Scientist: One tyrosine on a loop of the target lies against both CDR1 and CDR3 of our starting nanobody. The target is a Fur family ferric uptake regulator from Leeuwenhoekiella palythoae.

The target sequence is MNSSEHILLNSKLRPTAMRILIFSFLRKHRQALTITDIESEFQKVSRSTVLRTIKTFEKKGLIHAIIDDSKYLKYALNDPNQPEHQNHLHLNCLSCNHTYCMYNYTLPQISIPPRYHVKTTQILVKGICDICQIK

The nanobody starts as QVQLQESGGGLVQPGGSLRLSCAASGDTFSITKTGWYRQSPGKQRELVATITGGGSTKHVYSVKGRFTISRENAKNAWYLQMNSLKPEDTGVYYCHARVLFEPDSWGQGTQVTVSS

Predicted complex (target, then binder):
């Protein structure tokens, strides 16, 4: 397993204790996480520190924001081997309200008029996740 | 951590068929790419085929039309159906997974021998 320290160094980030802890927490969970989820794990860390760290990770391309129907943004890891134009497929579970990034899936091509410069494409699929289906 | 286990190799005559199986366990939700590689005697390991979770496939030219990769998402498994086997298909076949922020995962390899 590649250490979070090595991954941060490869992204040209100084691997402070806070960055290692937060990035490792993101790696540990299957579902996308809100700022509040991260805050709750690290009780003595301020919300502003978590926000700054997440924005730094986003700027370096380590994570991306997900807008589902929930009140707050969720964040998930990027695949570092994705092409420059990142495409994301997400499943939002209607039972547990978790949102999962589906990495090993091909997105359909969507025709956009040539005058527009597409940066990213995200597709949100709503359904029942594998965990909730077992119940 | 993702662990991969192959099965289905063996000895067959030219023109015969084999079906290889790969089962994944562990943190399989972090898998970003799945496929099969092979290593022939005296050569480097080479890609044979890939498949996405949605079922999109890609095969190298030398096996196109003879080999078919498939996937069973419920079992975290993918398969290589090998038809019309030729002596040049002889080698060790490895299932492969690329894992998010991890070294790639490889099976132990399964021997396929095509000889008369």
């Amino acid at each position: 397993m590649n250490s979070s320290e090595h991954i941060l160094l490869n992204s040209k980030l100084r691997p402070t204790a806070m960055r290692i802890l937060i990035f490792s927490f993101l790696r540990k969970h299957r579902q996308a996480l809100t700022i509040t989820d991260i805050e709750s794990e690290f009780q003595k860390v301020s919300r502003s520190t978590v926000l700054r760290t997440i924005k730094t990770f986003e700027k370096k391309g380590l994570i991306h924001a997900i807008i589902d129907d929930s009140k707050y943004l969720k964040y998930a890891l990027n695949d570092p081997n994705q092409p420059e134009h990142q495409n994301h497929l997400h499943l939002n579970c209607l039972s547990c309200n978790h949102t999962y990034c589906m990495y090993n899936y091909t997105l359909p091509q969507i025709s956009i008029p040539p005058r527009y410069h597409v940066k990213t494409t995200q597709i949100l699929v709503k359904g029942i996740c594998d965990i909730c289906q077992i119940k | 951590q993702v662990q991969l286990q192959e099965s289905g190799g063996g000895l067959v005559q030219p023109g015969g068929s084999l079906r290889l199986s790969c089962a994944a366990s562990g943190d399989t939700f972090s898998i970003t790419k799945t496929g099969w590689y092979r290593q022939s005697p005296g050569k480097q390991r080479e890609l044979v085929a890939t498949i996405t979770g949605g079922g999109s496939t890609k095969h190298v030219y030398s096996v196109k039309g003879r080999f078919t990769i498939s996937r069973e998402n419920a079992k975290n498994a993918w398969y290589l159906q090998m038809n019309s086997l030729k002596p040049e298909d002889t080698g060790v076949y490895y299932c492969h997974a690329r894992v998010l922020f991890e070294p790639d995962s490889w099976g132990q390899g399964t021997q396929v021998t095509v000889s008369s």

How should I read the results?

Colleague: All structures and changes in binding here are computed, and none is measured. Numbering runs sequentially along each chain, without an antibody scheme. That tyrosine is the target's Tyr103, and each step is compared with the parent sequence, the best design so far.

Scientist: The first step makes Phe29Leu in CDR1 and Phe101Trp in CDR3. What do those phenylalanines touch?

Colleague: Phe29 rests on the target's Arg30. Phe101 sits against its Ile7, Phe23, Leu77 and Pro80, with a backbone hydrogen bond to Arg27. Computed binding goes down sharply, and no reliable pose emerges. Tryptophan may crowd that hydrophobic pocket, or leucine may cover Arg30 poorly.

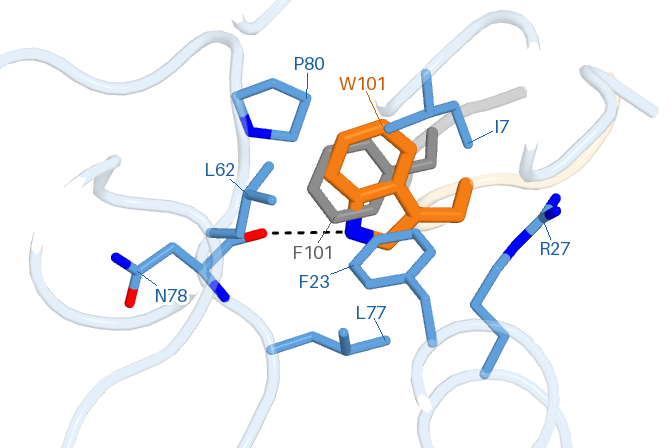
Phe101Trp near the target's Ile7, Phe23 and Leu77, with the old side chain gray, the new one orange and target residues blue. These views use one predicted model apiece and draw its polar contacts as dashes; only those that persist from model to model count as bonds in the text.

Scientist: What about Arg98Asp and Leu100Phe in CDR3?

Colleague: Arg98 grazes the target's Asn81, while Leu100 nestles against Leu77, Asp79 and Tyr103. Predicted affinity falls steeply, leaving the placement uncertain. A new negative charge near Asp79 could be repelled, and a rigid ring may not fit where leucine does.

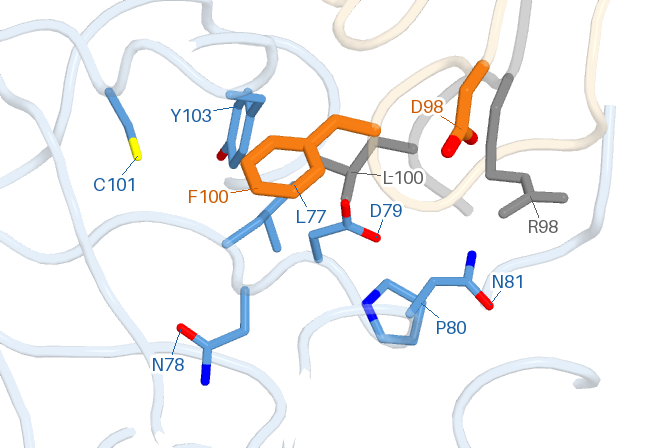
Arg98Asp and Leu100Phe, laid onto the parent's pose, near the target's Leu77, Asp79, Asn81 and Tyr103.

Scientist: And Phe29Tyr with Glu102Asp?

Colleague: Phe29 lies on the target's Arg30, and Glu102 touches Met1 and forms a salt bridge with Arg27. The modelled interaction gets stronger, so both enter the parent sequence. Tyr29 stays on Arg30. Asp102 keeps both contacts and adds a hydrogen bond to the backbone of Asn2, while the binder's Arg98 settles against Asn81. The shorter acid may fit more neatly, though either substitution could be responsible.

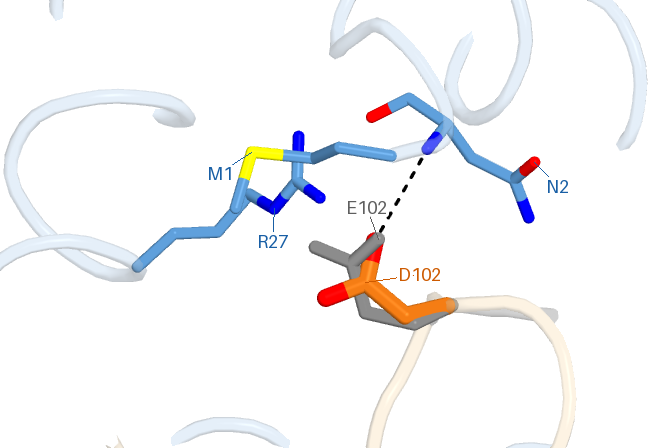
Glu102Asp beside the target's Met1, Asn2 and Arg27.

Scientist: How do Gly54Asp in CDR2 and Asp102Tyr fare?

Colleague: Gly54 only brushes the target's Asn104 and Tyr105, and Asp102 engages Met1, Asn2 and Arg27. The variant underperforms badly in silico and has no dependable pose. Tyrosine cannot form the salt bridge, a plausible cost, but Asp54 may contribute.

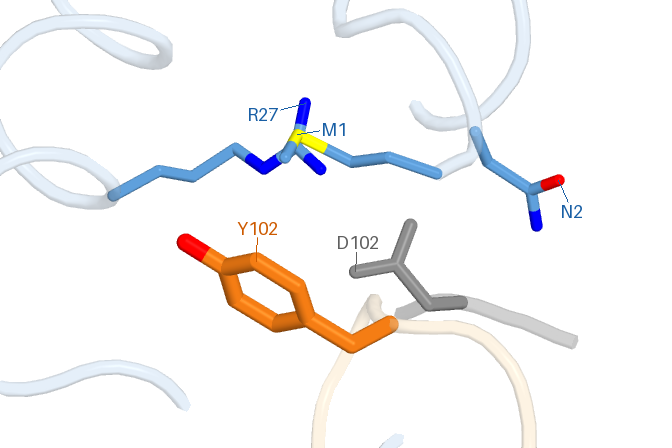
Asp102Tyr with the target's Met1, Asn2 and Arg27.

Scientist: Next come Ser30Trp in CDR1 and Val99Ile in CDR3. What happens?

Colleague: Neither old residue has a lasting contact with the target. Computed binding goes up, and both substitutions are carried forward. Trp30 spreads across the target's Arg27, His29, Arg30, Leu77 and Tyr103, while Ile99 still makes no stable contact. The binder's Asp27 gains a salt bridge with Arg30, and Tyr29 now hydrogen-bonds to Arg30's backbone and reaches Tyr100. The broad indole probably fills unused surface and steadies CDR1, although an indirect effect of Ile99 remains possible.

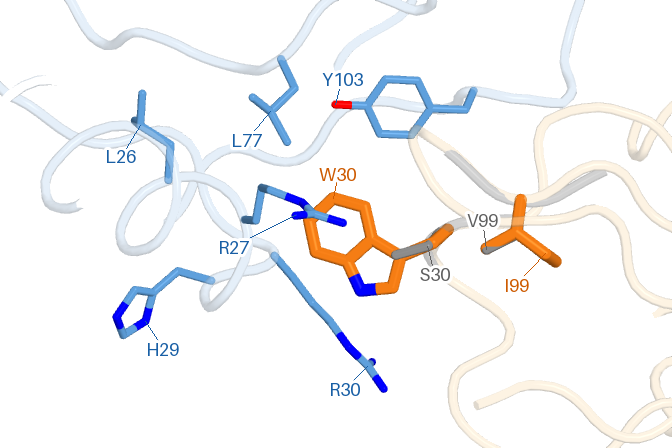
Ser30Trp and Val99Ile, with the target's Arg27, His29, Arg30, Leu77 and Tyr103.

Scientist: What do Tyr29Asn and Lys33Arg do in CDR1?

Colleague: In this parent, Tyr29 lies against the target's Arg30, Tyr100 and Tyr103 and hydrogen-bonds to the backbones of Arg30 and Cys101. Lys33 skims Asn104. Predicted affinity falls, and the parent stands. Asn29 keeps only the packing on Arg30, and Arg33 remains marginal. The binder also loses Asp27's salt bridge and a hydrogen bond from Gly53's backbone to the target's Tyr105. Asparagine seems too short to replace the ring.

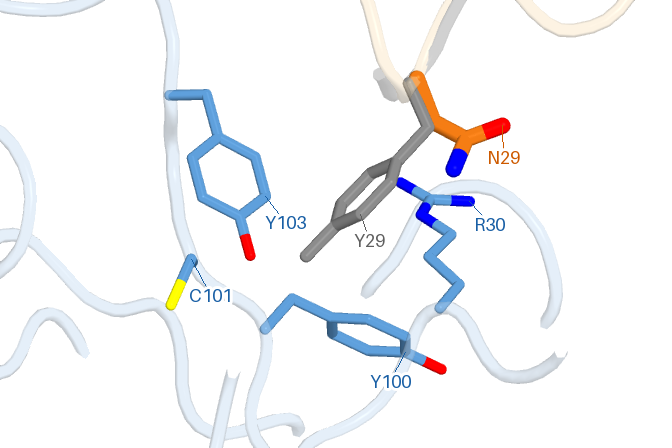
Tyr29Asn among the target's Arg30, Tyr100, Cys101 and Tyr103.

Scientist: And Thr52Ser with Gly53Lys in CDR2?

Colleague: Thr52 lightly touches the target's Asn104 and Thr106. Gly53 hydrogen-bonds to Asn104, backbone to backbone, and also to Tyr105. The modelled interaction gets much weaker. Ser52 only grazes Asn104, and Lys53 trades those bonds for packing on Tyr105. The pose shifts, costing Tyr29 its hydrogen bonds and its contact with Tyr100. A side chain at 53 may keep the two backbones apart.

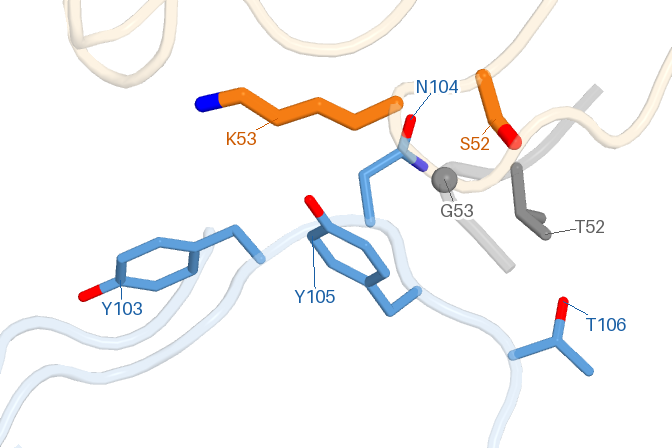
Gly53Lys and Thr52Ser along the target's Tyr103, Asn104, Tyr105 and Thr106.

Scientist: What follows from Asp27Trp and Ile31Leu in CDR1?

Colleague: The binder's Asp27 pairs with the target's Arg30, while Ile31 is at the fringe of Tyr103 and Asn104. There is a large drop in predicted affinity, with no trustworthy pose. Losing the charge pair is a likely cause, though Leu31 could also reshape the loop.

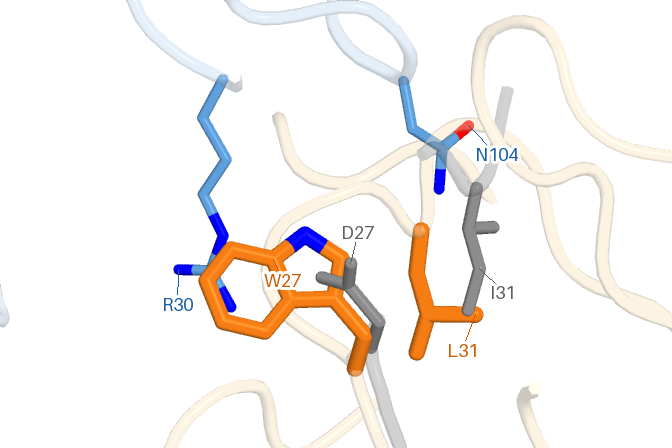
Asp27Trp and Ile31Leu, laid onto the parent's pose, near the target's Arg30 and Asn104.

Scientist: Suppose the substitutions are Ile31Phe and Gly53Thr?

Colleague: Ile31 hardly meets the target's Tyr103 and Asn104, whereas Gly53 bonds through its backbone to Asn104 and Tyr105. Computed binding goes far down, and the nanobody finds no clear position. Branched threonine may obstruct the close backbone approach, or Phe31 may crowd CDR1.

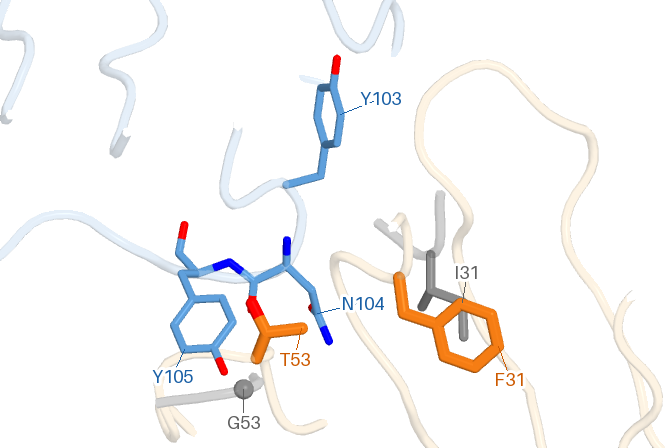
Gly53Thr and Ile31Phe, laid onto the parent's pose, beside the target's Tyr103, Asn104 and Tyr105.

Scientist: How about Trp30Asn with Asp102Glu?

Colleague: Trp30 covers the target's Arg27, His29, Arg30, Leu77 and Tyr103, and Asp102 meets Met1, Asn2 and Arg27. This pair underperforms heavily in silico, without a reliable pose. Glutamate made the salt bridge in the starting design, so I suspect the lost indole more, but the step also reverses an earlier substitution that may have helped.

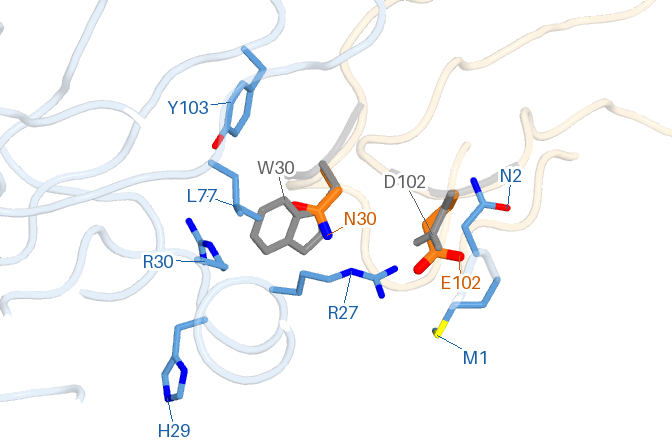
Trp30Asn and Asp102Glu, with the target's Met1, Asn2, Arg27, Arg30 and Tyr103.

Scientist: What do Thr52Asn and Gly54Ser bring to CDR2?

Colleague: Both old residues barely reach the target, Thr52 at Asn104 and Thr106, and Gly54 at Asn104 and Tyr105. The variant outperforms the parent in silico and replaces it. Asn52 rests against Asn104 and hydrogen-bonds to Thr106, and Ser54 bonds to Thr106's backbone. Gly53 loses its bond to Tyr105 but keeps the one to Asn104. Small polar side chains appear to suit this polar loop, though the credit can't be divided.

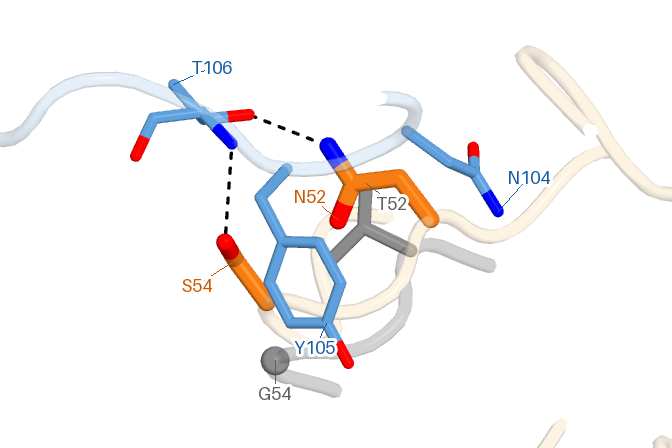
Thr52Asn and Gly54Ser beside the target's Asn104, Tyr105 and Thr106.

Scientist: Then Phe101Ile and Pro103Leu in CDR3?

Colleague: Phe101 now contacts the target's Ile7, Phe23, Leu62, Leu77 and Pro80, with its backbone bonded to Arg27. Pro103 leans on Asn2. The modelled interaction weakens greatly. Ile101 touches Ile7, Phe23 and Arg27 but misses the rest, and Leu103 has no lasting contact. Isoleucine probably underfills the pocket, and removing proline may loosen the loop.

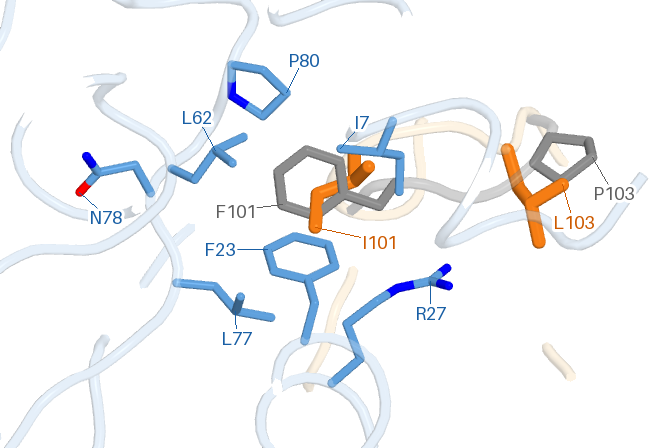
Phe101Ile and Pro103Leu, with the target's Ile7, Phe23, Arg27, Leu62, Leu77 and Pro80.

Scientist: What is the result of Thr32Ile and Gly53Leu?

Colleague: Thr32, in CDR1, sits against the target's Asp79 and Tyr103, and Gly53 pairs with the backbone of Asn104. Predicted affinity falls a long way. Ile32 moves to Asn104, packing there and bonding through its backbone, while Leu53 lies on Tyr105. CDR3 gains contacts, including a salt bridge from Arg98 to Asp79, but Asp27's salt bridge and Tyr29's bond to Arg30 disappear. The added bulk seems to displace CDR1.

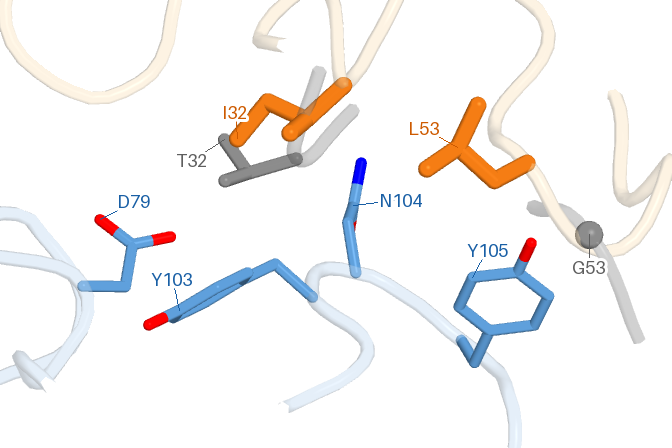
Thr32Ile and Gly53Leu near the target's Asp79, Tyr103, Asn104 and Tyr105.

Scientist: And Tyr29Thr together with Phe101Gln?

Colleague: Tyr29 spans the target's Arg30, Tyr100, Cys101 and Tyr103, and Phe101 occupies the pocket around Phe23. Computed binding drops markedly, and no convincing pose remains. Threonine probably lacks the reach, and polar glutamine is a poor match for a hydrophobic hollow.

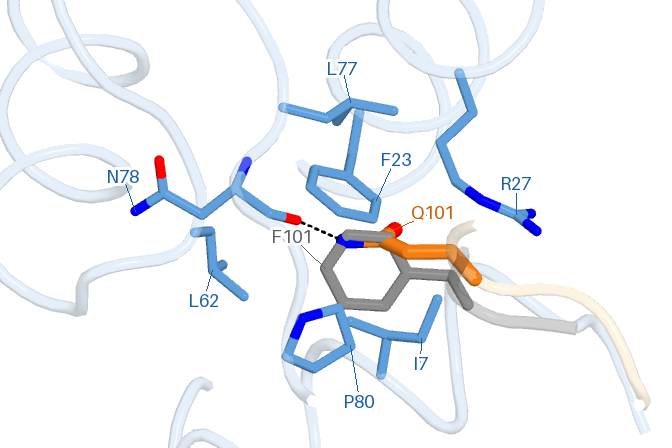
Phe101Gln among the target's Ile7, Phe23, Leu62, Leu77 and Pro80.

Scientist: Where does Ile51Arg in CDR2 lead, paired with Phe101Ile?

Colleague: Ile51 scarcely touches the target's Asn104, and Phe101 fills that same pocket. The modelled interaction is far weaker. Arg51 just brushes Thr106, and Ile101 contacts only Arg27. The binder's Arg71 gains hydrogen bonds to Asn104, and Thr32 gains one to Asp79, but Asn52's contacts and Gly53's backbone bond vanish. The new polar contacts apparently can't offset a vacated pocket and a disturbed CDR2.

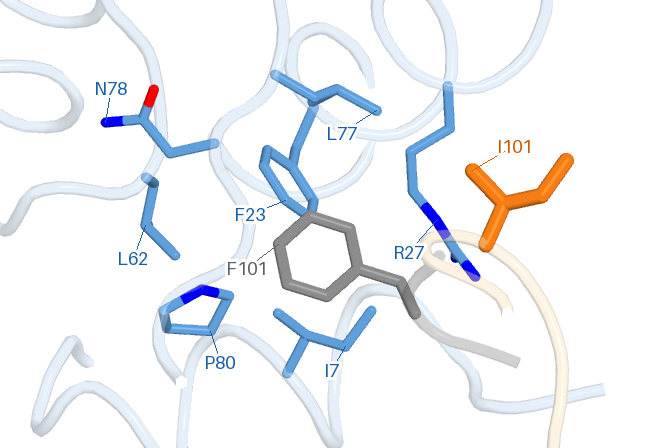
Phe101Ile near the target's Ile7, Phe23, Arg27 and Leu77.

Scientist: What about Tyr29Gln and Asn52Phe?

Colleague: Tyr29 packs and hydrogen-bonds around the target's Arg30 and Cys101, while Asn52 engages Asn104 and Thr106. In silico the variant underperforms by a wide margin, its pose unresolved. Glutamine offers no ring for packing, and phenylalanine's side chain cannot hydrogen-bond to Thr106, so either could be at fault.

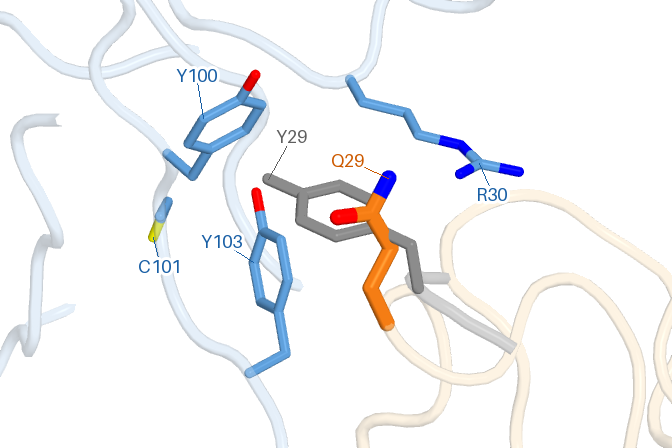
Tyr29Gln beside the target's Arg30, Tyr100, Cys101 and Tyr103.

Scientist: How does Asp27Val combine with Phe101Ile?

Colleague: Asp27 supplies the salt bridge to the target's Arg30, and Phe101 the packing around Phe23 and Leu77. Predicted affinity plunges, and the placement is unclear. Valine removes the charge. Isoleucine at 101 has now fared poorly with three different partners, which suggests that the ring matters.

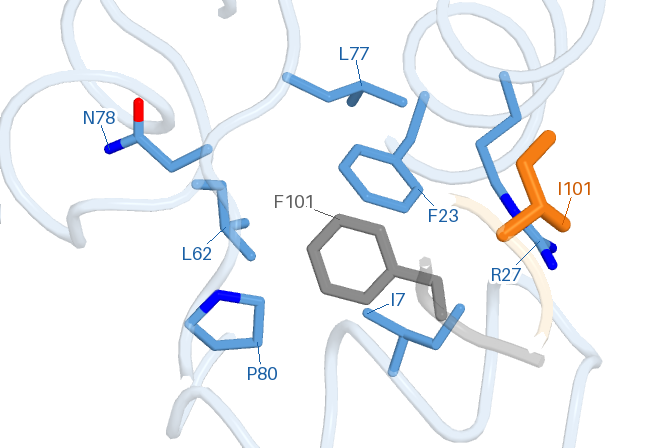
Phe101Ile, laid onto the parent's pose, among the target's Ile7, Phe23, Leu62 and Leu77.

Scientist: And Tyr29Ile with Leu100Trp?

Colleague: The binder's Tyr29 touches the target's Arg30, Tyr100, Cys101 and Tyr103, and Leu100 meets Leu77, Asp79 and Tyr103. Computed binding goes down severely, with no credible pose. Isoleucine has neither ring nor hydroxyl, and tryptophan, like phenylalanine earlier, may be too bulky at 100.

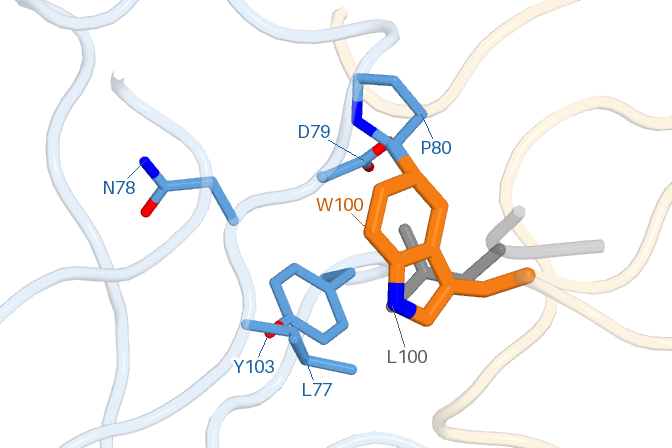
Leu100Trp near the target's Leu77, Asp79 and Tyr103.

Scientist: Which design is best overall?

Colleague: The one carrying Phe29Tyr, Ser30Trp, Thr52Asn, Gly54Ser, Val99Ile and Glu102Asp. Its predicted binding is far stronger than the starting design's, and its modelled interface is moderately confident.

Its sequence is QVQLQESGGGLVQPGGSLRLSCAASGDTYWITKTGWYRQSPGKQRELVATINGSGSTKHVYSVKGRFTISRENAKNAWYLQMNSLKPEDTGVYYCHARILFDPDSWGQGTQVTVSS

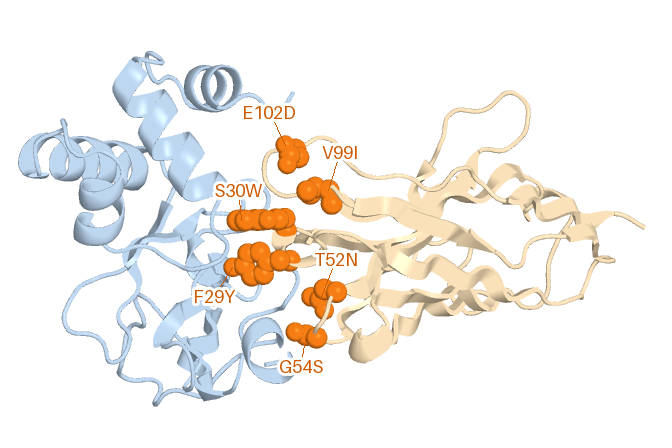
The final complex, with the target pale blue, the binder pale orange and the side chains that differ from the start as orange spheres.

Scientist: So what does this target want from a binder?

Colleague: The predictions favor three aromatic anchors: Phe101 in the pocket lined by the target's Ile7, Phe23, Leu62, Leu77 and Pro80, Trp30 between its arginines and Tyr103, and Tyr29 reaching from Arg30 to Tyr100 and Cys101. They favor acids at binder positions 27 and 102, facing the target's Arg30 and Arg27 respectively, and the modestly sized Thr32 and Leu100 against Asp79 and Tyr103. In CDR2, they favor Gly53 against the backbone of Asn104, flanked by small hydrogen-bonding side chains that reach Thr106.

Since every substitution comes paired, the single-position lessons are inferences. With that caution, the predictions argue against removing the rings or the acids, enlarging positions 100 or 101, or putting a side chain at 53.